# Minibinder design against a Bacillota gene transfer agent family protein

Target sequence: MDVRVEIAGRALILRYTVNSMCVVEEMAGGSLLDALNSDFTAARLLFWGALMDKQAGITLREAGELIDEHLRGGGSLSGIVDLCAEALGRAGFLSEHA

Starting binder: MRKTVEELVAQIKRYIARMEERAAGITDPAQRAEYIQTEYKLLKIAIGLLRLRAEDQAQVDRLEAELDDLFERLMAS

Backbone model:
């Protein structure tokens, strides 16, 4: 269900719910695709959605600051997206078609 | 007003085309690879979410194949 990650010494729990996905889609303008005009905007929005269930009250700005710290520590933006994809998969939002 | 599945497919196709065009404009190989990987992973998520709504799974499979083929071409260059 959860993806656990440490950024700048802070233990974070990434988890998507239907409610957090609804919030993400609303903030994007109805669909995640509307946020894809900017990779940073889309990645931050997804990451914020992954954080909000277990990190109560976390803001978009704070999610962006965590991405900043991840990058300073030698991580990549695509790595943030990977963590989000893993959390979405564990929540059942990215089922593989067989 | 929520976009239809057909509108989402068209939008993803536009982003796939944009990914190719923008990647061609990045001269630094490390920056280009990071852009390609970021775009690819974001679009894979978008397609995965579309798959939950779409009735025509073959349409979504073809869209995903388009993205995968582009990614392979760009990473091989």

All structures and binding effects described here came from computational prediction, not from laboratory experiments.

## 1. Y15M/I45T

In the binder's first helix, Tyr15 packed against target Leu33 and Leu36 and hydrogen-bonded to Asn37 and the Leu33 backbone. Ile45, in the second helix, rested on target Ala85 and Leu88.

Predicted binding was sharply reduced. Met15 kept the packing without the hydrogen bonds, while Thr45 only grazed its neighbours. A small polar side chain probably suited that hydrophobic patch poorly, though either mutation could have contributed.

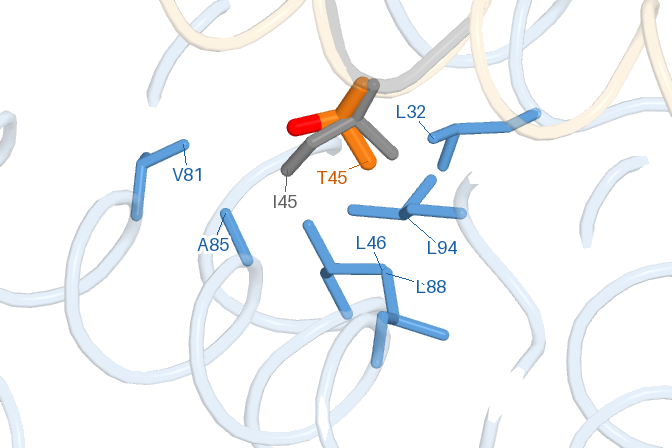
I45T near target Leu46, Ala85 and Leu88, with the old side chain gray, the new one orange and target residues blue. Dashes in these pictures mark polar contacts in a single prediction; the text follows the consensus of the predictions, so the two can differ.

## 2. Q37R/L42K

Binder Gln37 brushed target Ser78, whereas binder Leu42 sat among target Leu36, Asp39, Ala42 and Val81.

The pair was expected to reduce affinity greatly, and no reliable binding pose emerged. Placing a charged lysine in Leu42's largely nonpolar surroundings seemed the likelier cause.

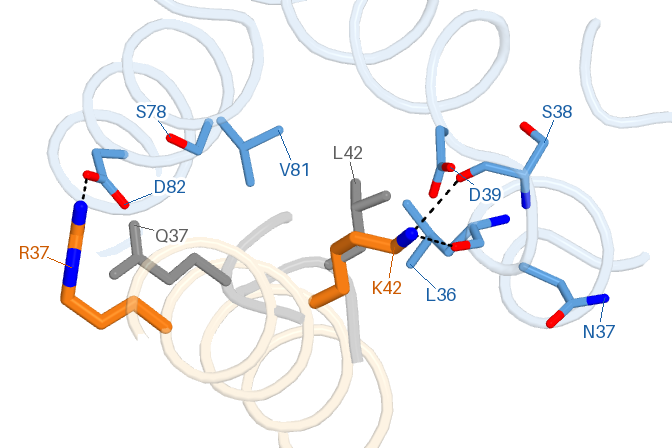
L42K and Q37R with target Leu36, Asp39, Ser78 and Val81.

## 3. L8V/Y35R/K41W

Binder Leu8 touched target Leu33, and binder Tyr35 skimmed target Asp39. The binder's Lys41 lay along target Ser78, Val81 and Asp82, forming a salt bridge with the last.

These mutations were predicted to diminish binding severely, leaving the binder's placement uncertain. Tryptophan could not reproduce the salt bridge and may have been too bulky, but its effect was not isolated.

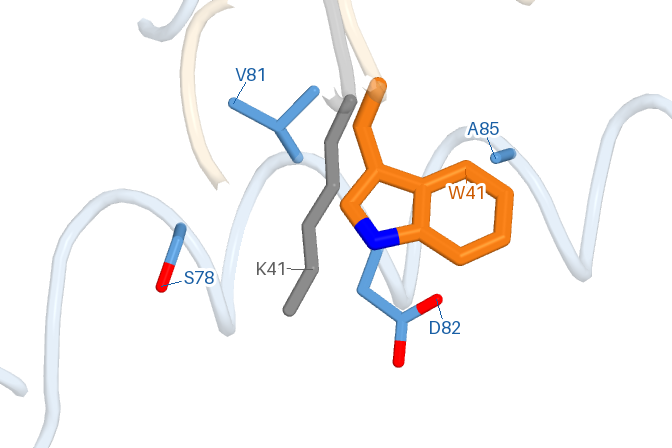
K41W beside target Ser78, Val81, Asp82 and Ala85.

## 4. Y35K/I45V

This step replaced binder Tyr35, at the edge of target Asp39, and shortened Ile45, which contacted target Ala85 and Leu88.

Predicted binding was reduced, even though Lys35 formed a salt bridge with target Asp39. Val45 still met target Ala85 and Leu88 and also touched Leu32 and Leu46, while binder Arg18 lost its hydrogen bond to the target Leu36 backbone. Valine may have filled the patch less well, but the contacts gave no clear explanation.

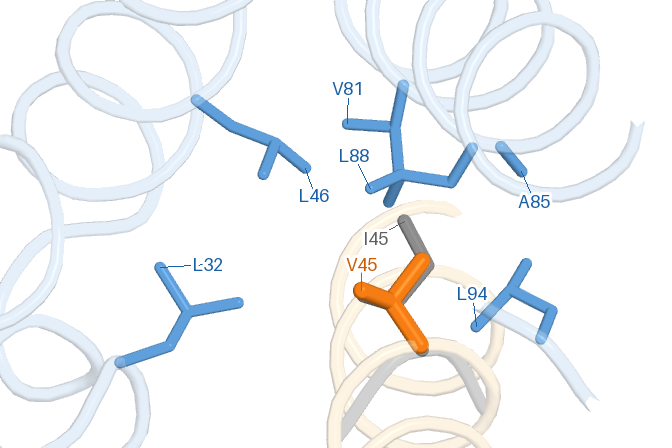
I45V among target Leu32, Leu46, Ala85 and Leu88.

## 5. Y15L/T38Y

Binder Tyr15 had provided packing and hydrogen bonds around target Leu33, Leu36 and Asn37. Binder Thr38 fitted against target Asp39 and Leu77.

A large drop in affinity was predicted, with no dependable model of the complex. An aromatic ring may have overcrowded the space that threonine occupied, although the two mutations were not separated.

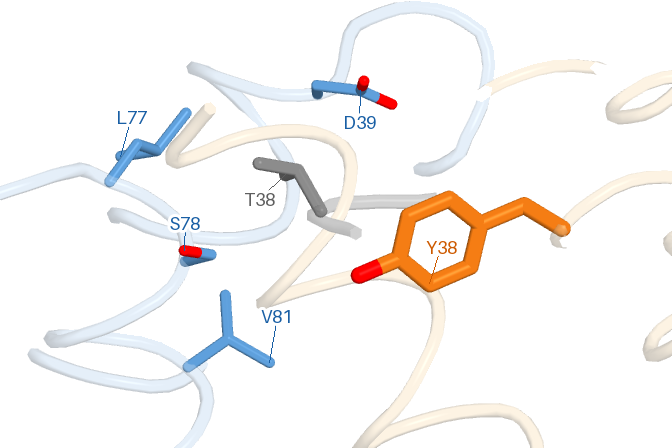
T38Y laid onto the earlier design's pose, with target Asp39, Leu77, Ser78 and Val81.

## 6. L8Q/L49E

Two binder leucines became polar: Leu8, which leaned on target Leu33, and Leu49, which leaned on target Leu94.

Predicted binding fell steeply, and the pose could not be established. Glu49 was the stronger suspect, since it would have brought a full negative charge against a hydrophobic surface.

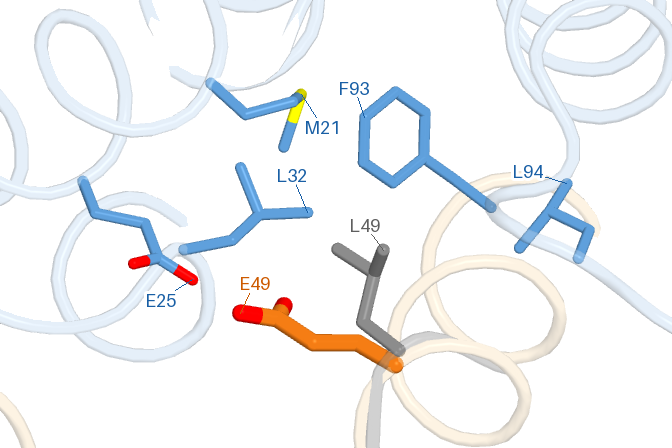
L49E superimposed on the earlier design's pose, near target Met21, Glu25, Phe93 and Leu94.

## 7. Y35N/Q37H/E39Y

In the binder's second helix, Tyr35 and Gln37 lightly touched target Asp39 and Ser78, respectively. Binder Glu39 pressed against target Asp39 despite their like charges.

The combination was expected to reduce affinity. Asn35 and His37 stayed marginal, Tyr39 hydrogen-bonded to the target Leu36 backbone, and binder Arg18 and Thr38 gained hydrogen bonds. With the repulsion also gone, the contacts did not account for the decline.

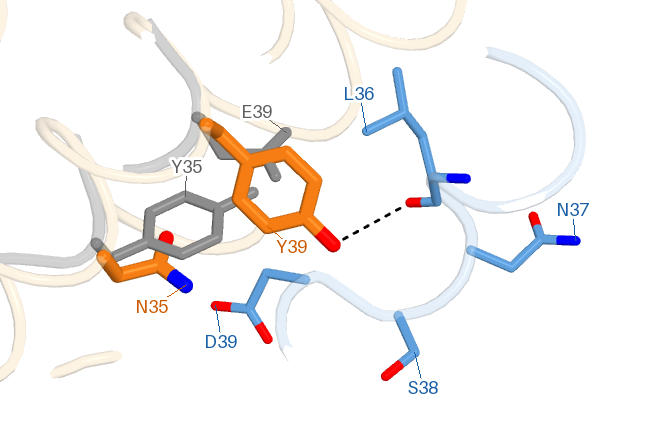
E39Y and Y35N facing target Leu36, Asn37, Ser38 and Asp39.

## 8. Y15L/R18Q/Q37R

Binder Tyr15 engaged target Leu33, Leu36 and Asn37, and binder Arg18 hydrogen-bonded to the target Leu36 backbone. Binder Gln37 barely reached target Ser78.

Predicted binding was improved, and this variant became the current lead. Leu15 packed on target Leu36, while Gln18 and Arg37 made only glancing contact. Binder Arg22 and Thr38 gained hydrogen bonds to the backbones of target Asn37 and Ser78, respectively, and binder Tyr35 settled on target Asp39. The helices may have seated better overall. In hindsight, the losses in steps 2 and 5 more likely came from L42K and T38Y.

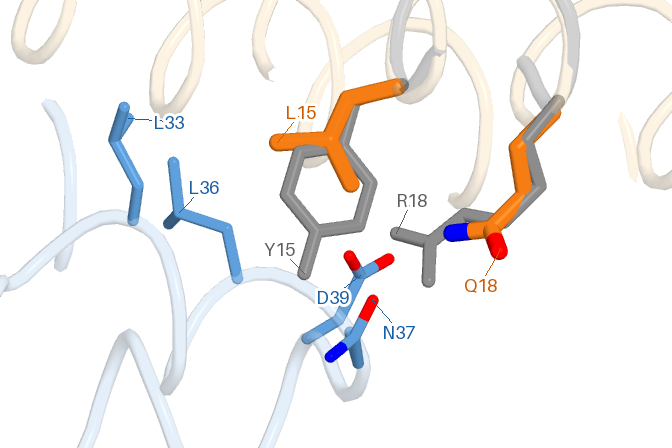
Y15L and R18Q alongside target Leu33, Leu36, Asn37 and Asp39.

## 9. E34D/I45V

Both mutations removed one carbon. Binder Glu34 had hydrogen-bonded to target Ser78 and the backbone of Leu77 and Ser78, while binder Ile45 covered target Ala85 and Leu88.

The variant was predicted to bind more weakly than the current lead. Asp34 made no lasting contact, probably for lack of reach. Val45 touched target Leu46 and Ala85 but no longer packed on Leu88.

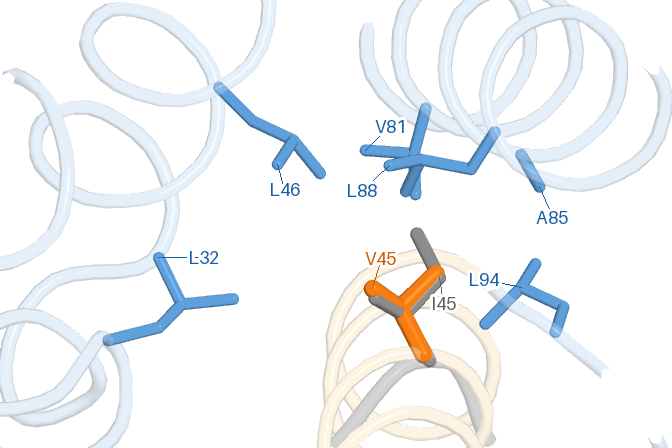
I45V with target Leu46, Val81, Ala85 and Leu88.

## 10. K41E/R51A

Binder Lys41 was the salt-bridge partner of target Asp82, and binder Arg51 brushed target Ser95 and His97.

Together the mutations were predicted to diminish binding strongly. Glu41 still packed on target Val81 and Asp82, but now set one carboxylate beside another. That reversal probably mattered more than Ala51, which kept a faint contact with target Ser95.

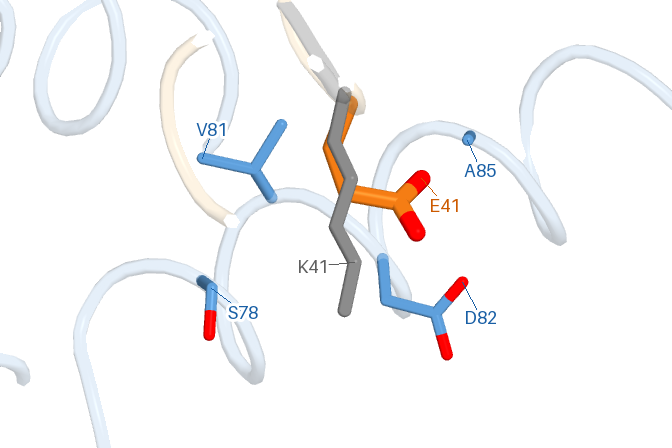
K41E opposite target Ser78, Val81 and Asp82.

## 11. E39S/D69A

Binder Glu39 still lay close to the like-charged target Asp39. Asp69, in the binder's third helix, had no persistent target contact.

This step was expected to enhance affinity, and both mutations were carried forward. Ser39 made a backbone-mediated hydrogen bond with target Asp39, while Ala69 stayed off the interface. Relief of repulsion was a plausible reason. Tyrosine had also removed that charge in step 7, so small size, or the accompanying mutations, may have made the difference.

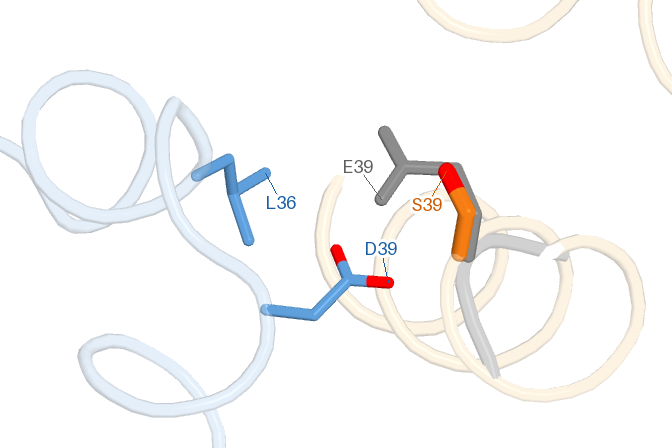
E39S next to target Leu36 and Asp39.

## 12. R14Q/M19V/A30G

Binder Arg14 and Met19 in the first helix, and Ala30 in the second, made no steady contact with the target.

Predicted binding was essentially unchanged, so the current lead stayed. The replacements also remained off the interface. Binder Gln18 and Ser39 gained hydrogen bonds and Gln11 lost its bond to the target Leu33 backbone, with no evident net effect.

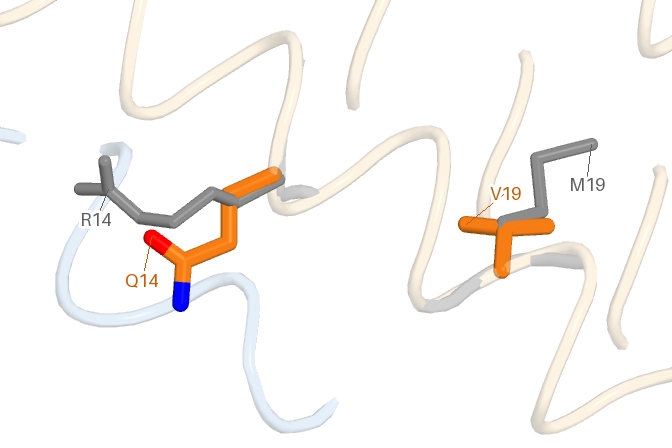
R14Q and M19V, with no target residue near enough to be drawn.

## 13. L15T/R37K

In the current lead, binder Leu15 packed against target Leu33 and Leu36, and binder Arg37 grazed target Ser78.

The result was a reduction in predicted binding. Thr15 held only target Leu36, and Lys37 remained peripheral. Binder Leu43 and Ala46 picked up packing on the target leucines, but this apparently did not compensate for a smaller, more polar residue at position 15.

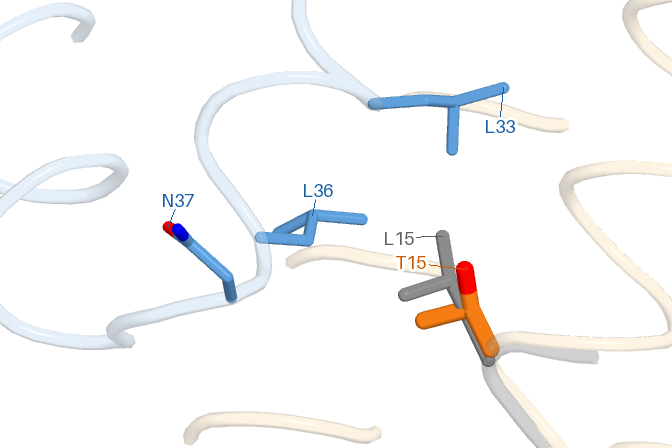
L15T beside target Leu33, Leu36 and Asn37.

## 14. A65G/E66R

Binder Ala65 and Glu66 sat in the third helix, with no stable target contact.

Affinity was expected to stay about the same, and the mutations were not kept. Neither Gly65 nor Arg66 engaged the target, which probably explained why even a charge reversal mattered little here.

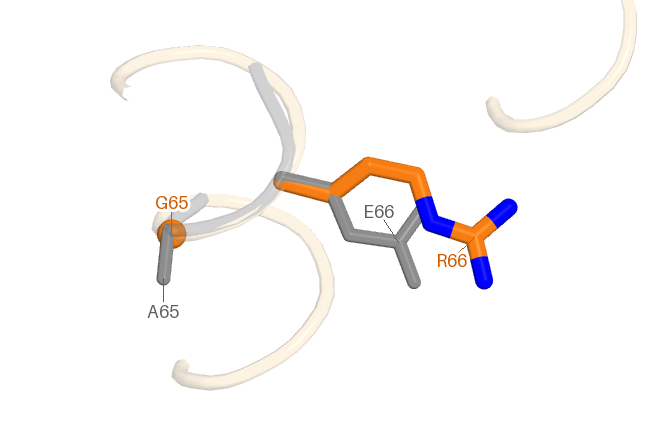
A65G and E66R, with no target residue within drawing range.

## 15. E34V/A46E

Binder Glu34 supplied hydrogen bonds at target Leu77 and Ser78, while the small binder Ala46 lightly touched target Leu33 and Leu36.

Predicted binding was much reduced. Val34 lost hold of the target, and Glu46 pushed against target Leu32, Leu33 and Leu36. Both changes looked costly, since one removed a polar anchor and the other placed a charge among leucines.

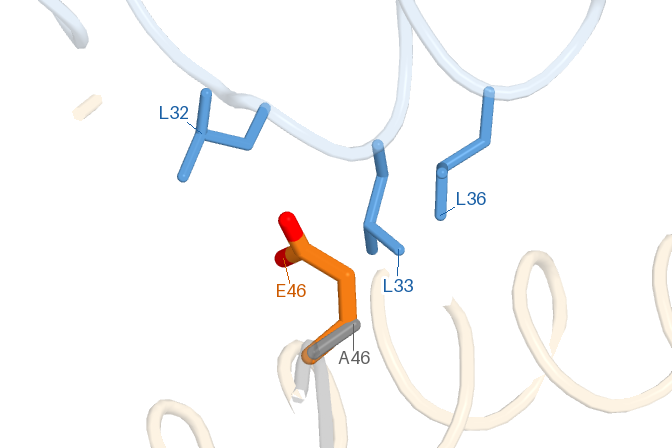
A46E against target Leu32, Leu33 and Leu36.

## 16. L8F/Q11F/E34L

Binder Leu8 and Gln11 both packed on target Leu33, and Gln11 also hydrogen-bonded to its backbone and to target Asp34. Binder Glu34 anchored target Leu77 and Ser78.

These mutations were expected to reduce affinity substantially. Both phenylalanines touched target Leu33, and Phe11 also reached Asn37, but Leu34 only skimmed target Ser76 and Ser78. Binder Ile12 and Tyr35 lost packing, and Thr38 lost its hydrogen bond. Added hydrophobic bulk seemingly could not replace the polar contacts.

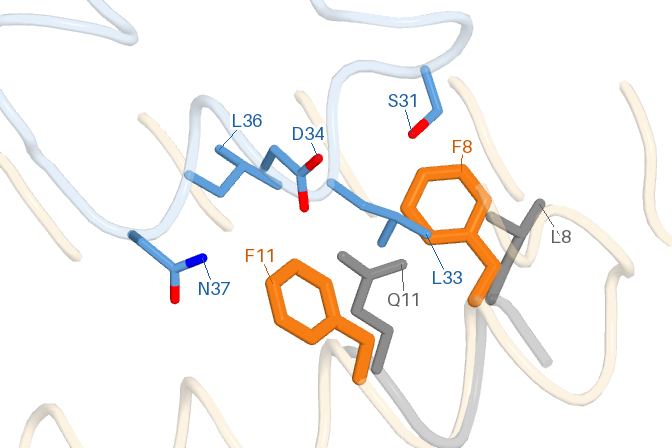
Q11F and L8F near target Ser31, Leu33, Asp34 and Asn37.

## 17. R37Y/L49F

Binder Arg37 lay at the fringe of target Ser78, and binder Leu49 nestled against target Phe93 and Leu94.

A marked loss of affinity was predicted. Tyr37 packed on target Ser78, which binder Lys41 no longer did. Phe49 contacted target Met21, Leu32, Leu88 and Phe93 but gave up Leu94. The larger rings may have disturbed the fit, though the contacts alone did not explain so large a loss.

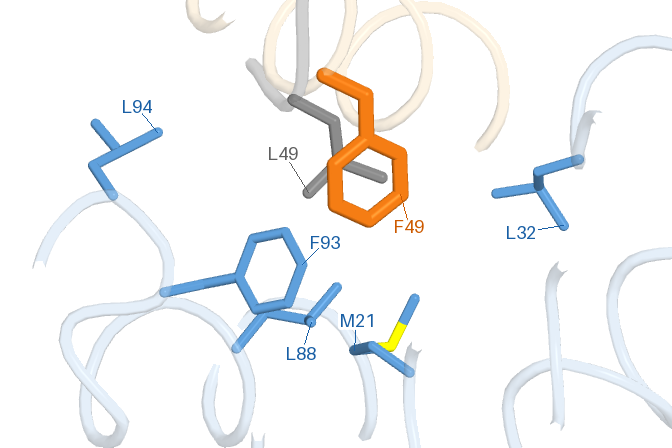
L49F surrounded by target Met21, Leu32, Leu88, Phe93 and Leu94.

## 18. R2H/E6Q/L8Q

Near the binder's N-terminus, Arg2 and Glu6 had no steady target contact, while Leu8 rested on target Leu33.

The trio was predicted to boost binding and became the current lead. Gln8 kept the contact with target Leu33, His2 and Gln6 stayed clear, and binder Lys3 gained packing on target Ser31. The source of the gain was unclear, but tolerance of Gln8 pointed further toward L49E as the problem in step 6.

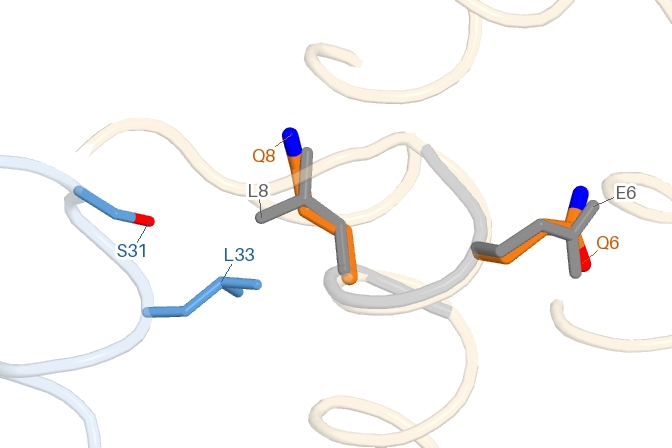
L8Q and E6Q with target Ser31 and Leu33.

## 19. K3P/R53E

Lys3, in the binder's N-terminal loop, packed on target Ser31 and formed a salt bridge with target Asp34. Arg53, in the binder's second helix, made no lasting contact.

Predicted binding was improved, and both mutations were kept. Pro3 retained the Ser31 contact without the salt bridge, and Glu53 did not engage the target. Proline may have stiffened the loop leading into the first helix, but the contacts did not reveal the cause.

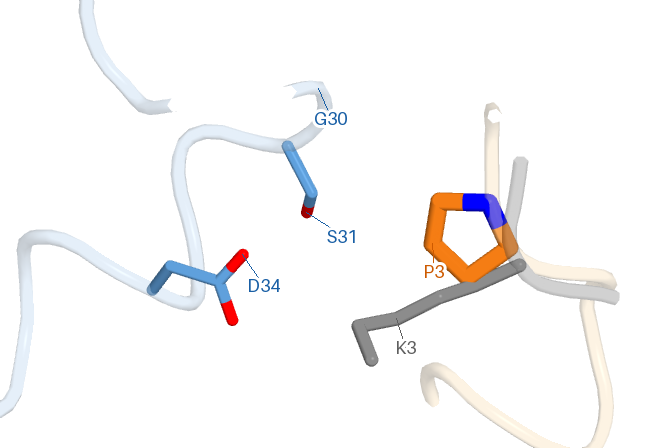
K3P near target Gly30, Ser31 and Asp34.

## The final design

The best design came from step 19 and combined R2H/K3P/E6Q/L8Q/Y15L/R18Q/Q37R/E39S/R53E/D69A. Its interface was modelled with confidence, and its predicted binding was far better than that of the starting binder.

Final sequence: MHPTVQEQVAQIKRLIAQMEERAAGITDPAQRAEYIRTSYKLLKIAIGLLRLEAEDQAQVDRLEAELDALFERLMAS

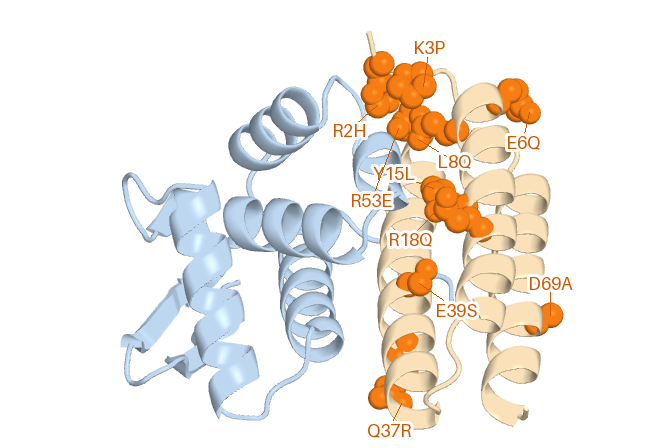
The final complex, with the target pale blue, the binder pale orange and side chains that differ from the start as orange spheres.

## What this target wants from a binder

Because mutations always came in groups, preferences at single positions remain inferences. The predictions favored an aliphatic core: binder Ile12 on target Leu33, Leu15 and Leu42 on target Leu36, Ile45 on target Ala85 and Leu88, and Leu49 and Leu52 around target Phe93. Variants with charges at binder positions 42, 46 or 49, smaller residues at 45, threonine at 15, or aromatic rings at 38 or 49 all had weaker predicted binding.

Around that core, they favored specific polar partners. Binder Glu34 reached the backbone of target Leu77 and Ser78, and no variant replacing it matched the current lead. Binder Lys41 paired with target Asp82, Gln11 bonded to target Leu33 and Asp34, and Thr38 and Arg22 bonded to the backbones of target Ser78 and Asn37, respectively. Opposite target Asp39, a small neutral serine was preferred at binder position 39.

The binder's N-terminal edge accepted proline at position 3 and glutamine at 8. Overall, the predictions favored preserving the snug core and its polar anchors, while avoiding extra bulk, buried charge and acidic side chains facing target Asp39 or Asp82.